The target is superoxide dismutase from the Parcubacteria group.

Target sequence: MPLKAEGSLAKAAEEKYGEQGLIAHVKEVAGSRGIGWVVVYADPDAKTLHTVFVNDHELGQLAGLPIILALDVWEHAFMVDYVPAEKKNYVDAFFANLNWSVVEKRFDATI

Starting minibinder: SFYRNPGNAEYQLVVRQGRRIVRRYFRSKRELREALREADRIVEEWGDDGPVSVELLIMPRRR

Predicted starting complex, target first:
């Protein structure tokens, strides 16, 4: 299921990250670092999102903020044989297989 | 940053935009929420100067 352009998650992402939206922002963060996680938290009290690169394998639920999306860039085979196009392809495949209705449901449950 | 490295920090939050960088050190995961909200306020004050990165770094353990 694709991300709903008129949904509450898409609107929150556009407000914080502009027209590029959430997907482009997450890809940008994933492309800028080596190994770790790209995590999107919802912050219902502040009515915003936080996209964070986490350099630890032990991610856990932090600070009571719900995680709505986590992109794993810890892939050892990926990192051992890293070519920039292969990382991009991996990230593109993650989003191509992502069920956005699950992500949106997680976000909607926080509001 | 409003929290300097006290020598026993467990976490570091790093916010970058272009040449701007700010770091916040803390010992508890419970502080992460406020650190993230402060990062948003700082980035807002910086204005639009390209991509923003926010990184959470787990500090090395001391022996």
């Amino acid at each position: 299921m694709p991300l709903k352009a008129e949904g509450s998650l898409a609107k929150a992402a556009e407000e914080k990250y502009g027209e590029q939206g959430l997907i482009a922002h997450v890809k940008e963060v994933a492309g800028s670092r080596g190994i770790g996680w790209v995590v999107v938290y919802a912050d219902p009290d502040a009515k915003t999102l936080h996209t964070v690169f986490v350099n630890d394998h032990e991610l856990g639920q932090l600070a009571g903020l719900p995680i709505i999306l986590a992109l794993d860039v810890w892939e050892h085979a990926f990192m051992v044989d890293y070519v920039p196009a292969e990382k991009k392809n991996y990230v593109d495949a993650f989003f191509a297989n992502l069920n956005w209705s699950v992500v949106e449901k997680r976000f909607d449950a926080t509001i | 940053s409003f929290y300097r490295n006290p020598g026993n920090a467990e976490y570091q939050l790093v916010v970058r935009q272009g040449r701007r960088i700010v770091r916040r050190y803390f010992r508890s995961k419970r502080e992460l929420r406020e650190a993230l909200r402060e990062a948003d306020r700082i980035v807002e004050e910086w204005g639009d100067d390209g991509p923003v990165s926010v990184e959470l770094l787990i500090m090395p353990r001391r022996r």

Every structure and effect on binding described here is computed, a presumably reasonable guess from a structure prediction model rather than a measurement.

Step 1. The binder's R37F variant, set against the starting design, is predicted to bind more weakly. R37, on the binder's helix, forms a salt bridge with target D43 and touches target A46. Phenylalanine cannot keep that charge pair, which may be why the variant has no reliable placement on the target.

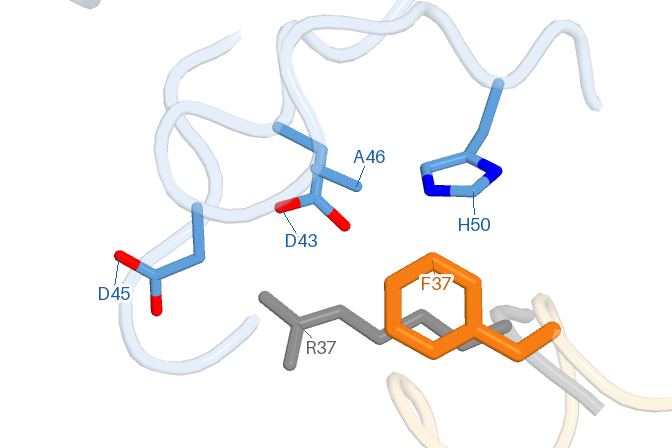
R37F near target D43 and A46, with the old side chain gray, the new one orange and target residues blue. Each close-up shows one of several predicted models, with close polar atoms joined by dashes; the text counts only contacts that most of the models share.

Step 2. The L36H variant is modelled as a far worse binder than the starting design. Helix residue L36 rests against target H50. With histidine the binder's placement becomes uncertain, suggesting that a polar ring suits this spot poorly.

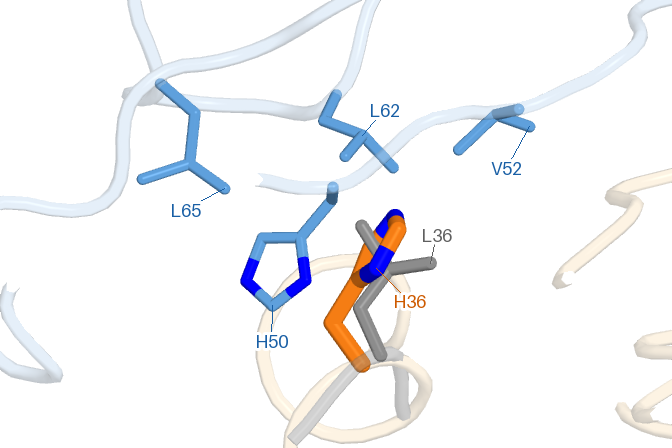
L36H among target H50, V52, L62 and L65.

Step 3. Predicted affinity after R33L and R37N stands below that of the starting design. On the helix, binder R33 hydrogen-bonds to the backbone of target A63 and touches target L65, while binder R37 pairs with target D43. The variant lacks both arginines and cannot be placed reliably, but the two effects are not separable.

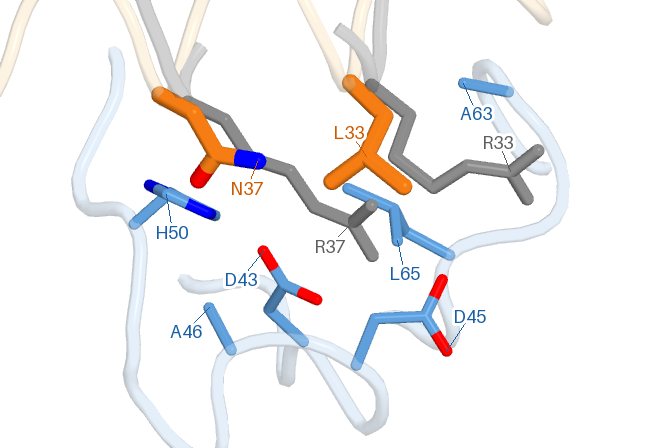
R33L and R37N near target D43, A63 and L65.

Step 4. The computed effect of I58K on binding is favorable. I58, on the binder's third strand, has a backbone hydrogen bond to target N55 and touches target D56; the lysine only grazes target N55, D56 and L59. The gain may arise elsewhere: binder Y11 now meets target L59, binder L32 meets target Y41, and binder R33 pairs with target D45. I58K is carried forward.

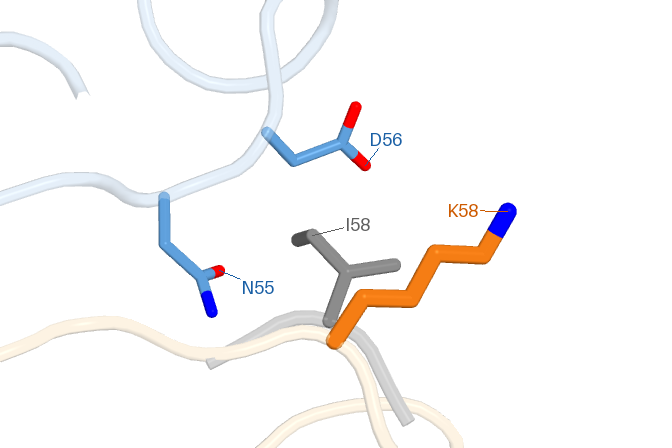
I58K beside target N55 and D56.

Step 5. As a result of S53K, predicted affinity is gained. Serine at this third-strand position has no steady contact, whereas lysine hydrogen-bonds to target S32 and the backbone of target R33, and lies against target F53. Its reach plausibly helps. Target R33 also loses both a salt bridge with binder E55 and a like-charge encounter with binder R16. S53K is kept.

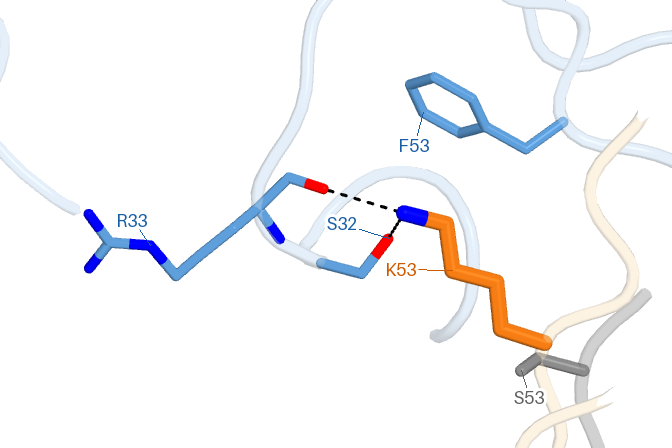
S53K beside target S32, R33 and F53.

Step 6. The D40Y variant is set against the best design so far, and its modelled binding is far inferior. Helix residue D40 gives up its salt bridge with target K16, and the tyrosine instead engages target Y41, G60 and L65. The binder shifts, separating its K29 from target L62 and its K53 from target S32. The new contacts apparently do not repay these losses.

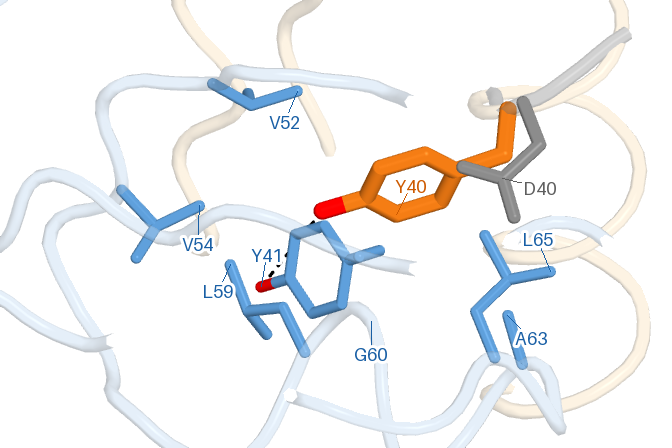
D40Y near target Y41, G60 and L65, with the old binder laid onto the new pose.

Step 7. The L57Y variant, set against the best design so far, is predicted to be a roughly equivalent binder. Either side chain at this strand position lies against target N55, so the ring seems to add little. L57 stays.

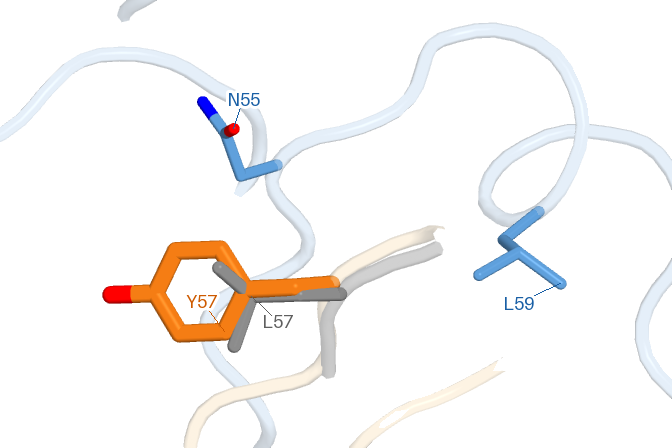
L57Y near target N55 and L59.

Step 8. The K53P variant is expected to be a far worse binder than the best design so far. The lysine's contacts with target S32, R33 and F53 give way to a faint brush with target V29. Proline also lacks a backbone NH and may distort the strand.

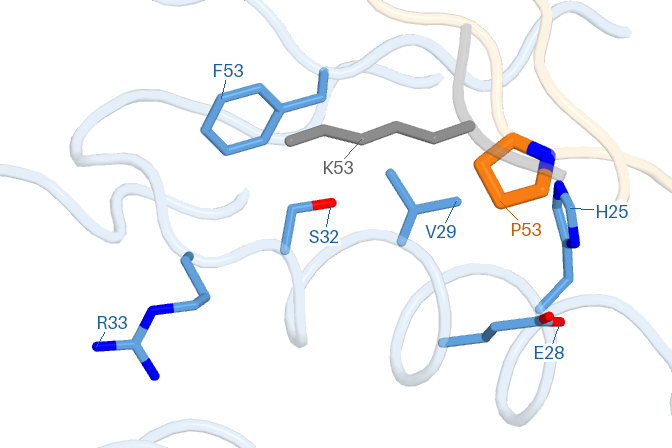
K53P near target V29, S32, R33 and F53.

Step 9. Computed affinity after R37P and D40N stands far below that of the best design so far. The charges that pair with target D43 and K16 are both removed, and no dependable complex emerges. Proline may also disrupt the helix, though neither mutation is tested alone.

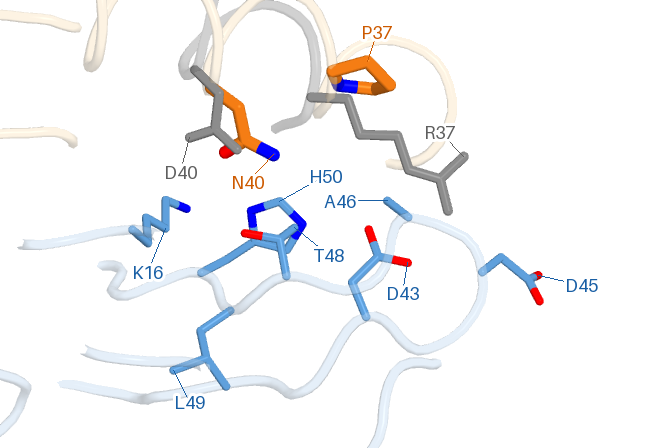
R37P and D40N near target K16 and D43, with the variant laid onto the earlier pose.

Step 10. The predicted effect of L36N with V54W is strongly unfavorable. Binder L36 touches target H50 and V52, while binder V54 touches target V52 and pairs its backbone with target F53. The variant has no clear placement; added polarity on the helix, added bulk on the strand, or both could be responsible.

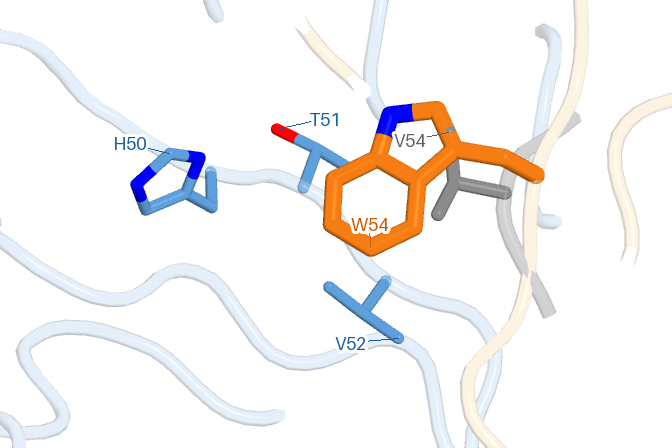
V54W near target H50, T51 and V52, with the variant laid onto the earlier pose.

Step 11. As a result of D40K and K58L, much predicted affinity is lost. In the best design so far, D40 pairs with target K16, and K58 now pairs with target E58 and touches target L59. The variant, which cannot be placed with confidence, removes both charge pairs and would put a positive charge near target K16. Either mutation could contribute.

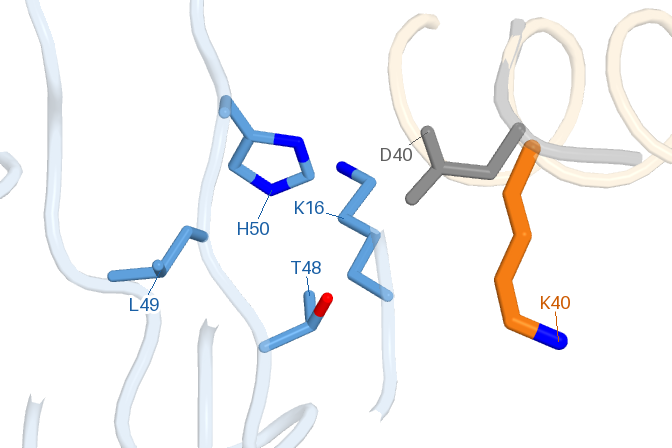
D40K near target K16 and H50, with the variant laid onto the earlier pose.

Step 12. The K29F variant is compared with the best design so far, and its computed binding is far inferior. Helix residue K29 touches target L62. Phenylalanine keeps that contact and adds target Q61 and A63, while binder K58 gains a salt bridge with target D56. The contacts do not explain the loss.

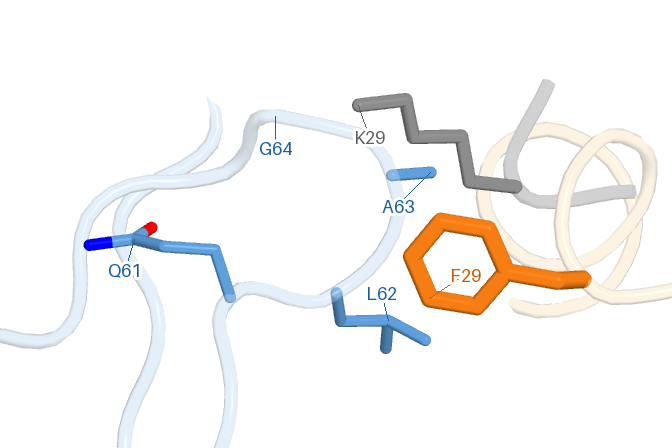
K29F beside target Q61, L62 and A63.

Step 13. The K53E variant, set against the best design so far, is predicted to be a much weaker binder. Glutamate still hydrogen-bonds to target S32 and gains a salt bridge with target R33, but loses the bond to that residue's backbone and the contact with target F53. Those losses may matter, though they hardly account for so large a drop.

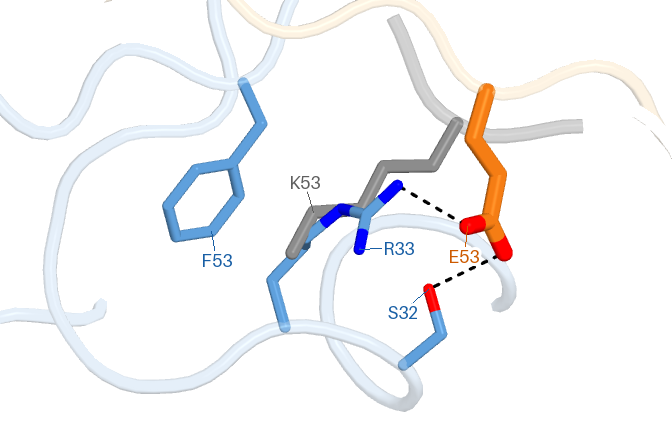
K53E beside target S32, R33 and F53.

Step 14. The variant with R33Q and E55K is modelled as a better binder than the best design so far. Binder R33 at this stage only touches target L65; glutamine keeps that contact and restores the hydrogen bond to the backbone of target A63. On the strand, K55 still lies against target F53 and adds a hydrogen bond to the backbone of target R33.

Binder L36, L56 and K58 gain contacts with target Y41, V52 and N55, respectively, while binder K53 lets go of target S32 and R33. Neither mutation can be credited alone, and both are carried forward.

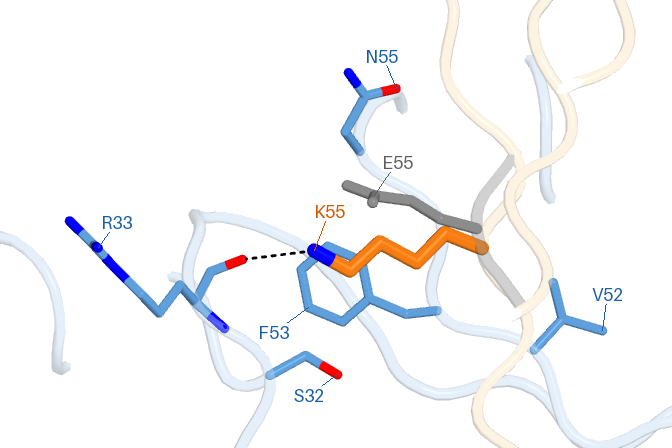
E55K near target R33 and F53.

Step 15. Expected affinity after L36S and L56W stands far below that of the best design so far. Binder L36 nestles against target Y41, H50 and V52. Binder L56 also touches target V52 and pairs its backbone with target F53 and N55. The variant's placement is unresolved, perhaps because shrinking one leucine and enlarging the other spoils their shared fit.

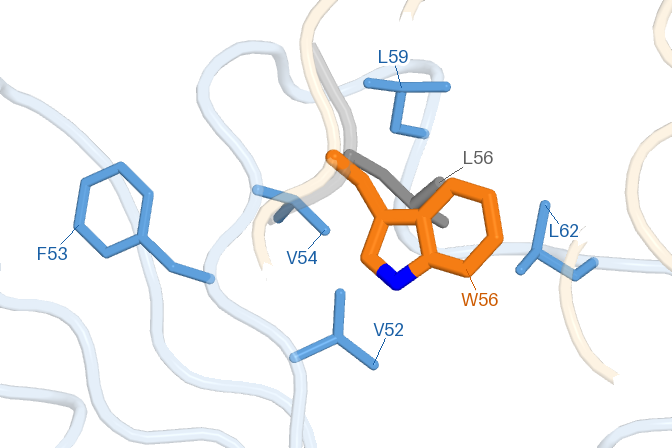
L56W near target V52, F53 and V54, with the variant laid onto the earlier pose.

Step 16. The modelled effect of V54L on binding is unfavorable. Leucine keeps the backbone bond to target F53 and reaches target V52, but binder L36 loses target Y41 and V52, and binder Q33 loses its bond to target A63. The larger strand residue may be nudging the helix away.

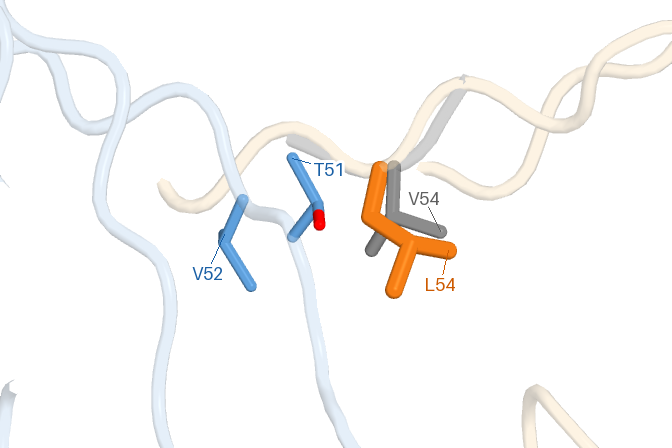
V54L beside target T51 and V52.

Step 17. As a result of L36Y, a great deal of predicted affinity is lost. Leucine's fit against target Y41, H50 and V52 gives way to an uncertain complex. Together with L36H, this suggests that the site prefers an aliphatic side chain to a ring bearing polar groups.

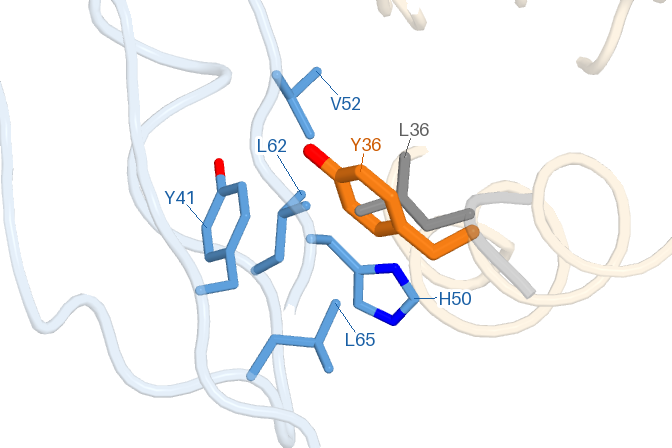
L36Y near target Y41, H50 and V52, with the variant laid onto the earlier pose.

Step 18. The K58N variant is set against the best design so far, and its predicted binding is inferior. The backbone hydrogen bond to target N55 survives, but the salt bridge with target E58 and the contact with target D56 go, and packing around binder L36, V54 and L56 rearranges. Lysine's length and charge probably both help here.

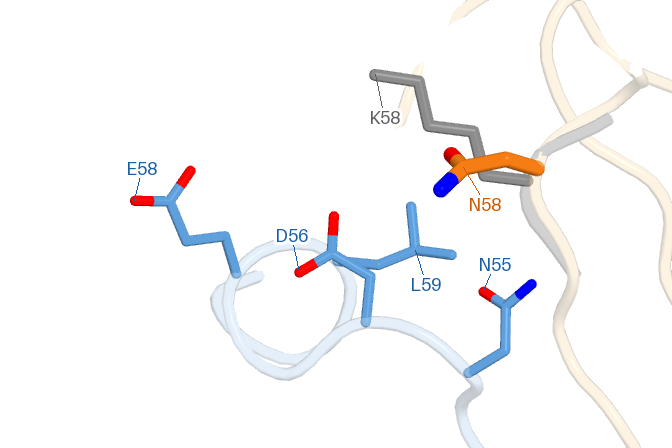
K58N near target N55, D56 and E58.

Step 19. The variant with L32F and K53R is computed to be a far worse binder than the best design so far. Helix residue L32 touches target L62, and binder K53 now rests against target E28. With both enlarged, the binder finds no convincing placement. Crowding is plausible, but cannot be assigned to either position.

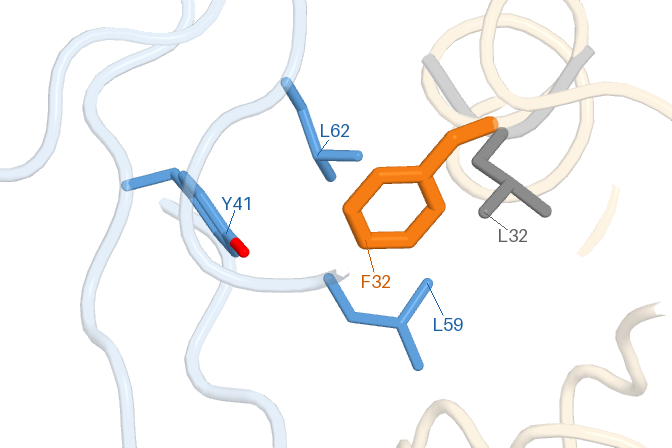
L32F near target Y41, L59 and L62, with the variant laid onto the earlier pose.

The best design overall carries R33Q, S53K, E55K and I58K. It is predicted to bind far better than the start, with a confidently modelled interface.

Final sequence: SFYRNPGNAEYQLVVRQGRRIVRRYFRSKRELQEALREADRIVEEWGDDGPVKVKLLKMPRRR

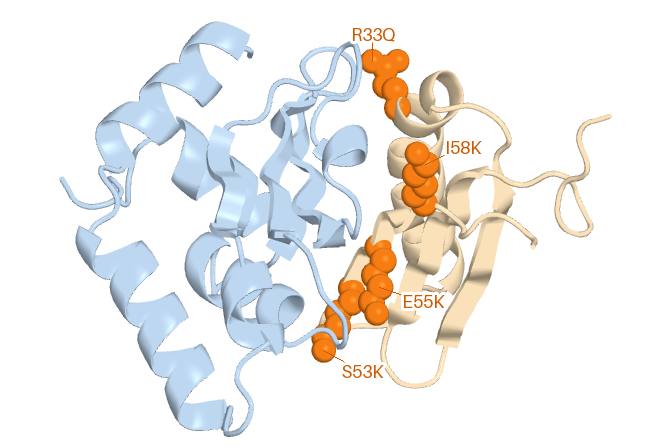
The final complex, with the target pale blue, the binder pale orange and the side chains that differ from the start as orange spheres.

The predictions favor a binder that pairs a strand with the target and lays a helix alongside it. On the strand, the backbones of V54, L56 and K58 hold target F53 and N55. Valine is preferred to leucine at binder position 54, while 57 accepts leucine or tyrosine. Lysine is favored at 53, near target E28, and at 58, facing target D56 and E58. Binder K55 and Q33, favored as a pair, offer hydrogen bonds to the target's loop backbones.

On the helix, the predictions favor leucine at 36 against target Y41, H50 and V52, a positive R37 for target D43, and a negative D40 for target K16, with binder K29 and L32 retained beside target L62. They argue against the aromatic replacements tried at 29, 36, 37 and 40, against proline or glutamate at 53, and against giving up these salt bridges, even where the new side chain touches more of the target.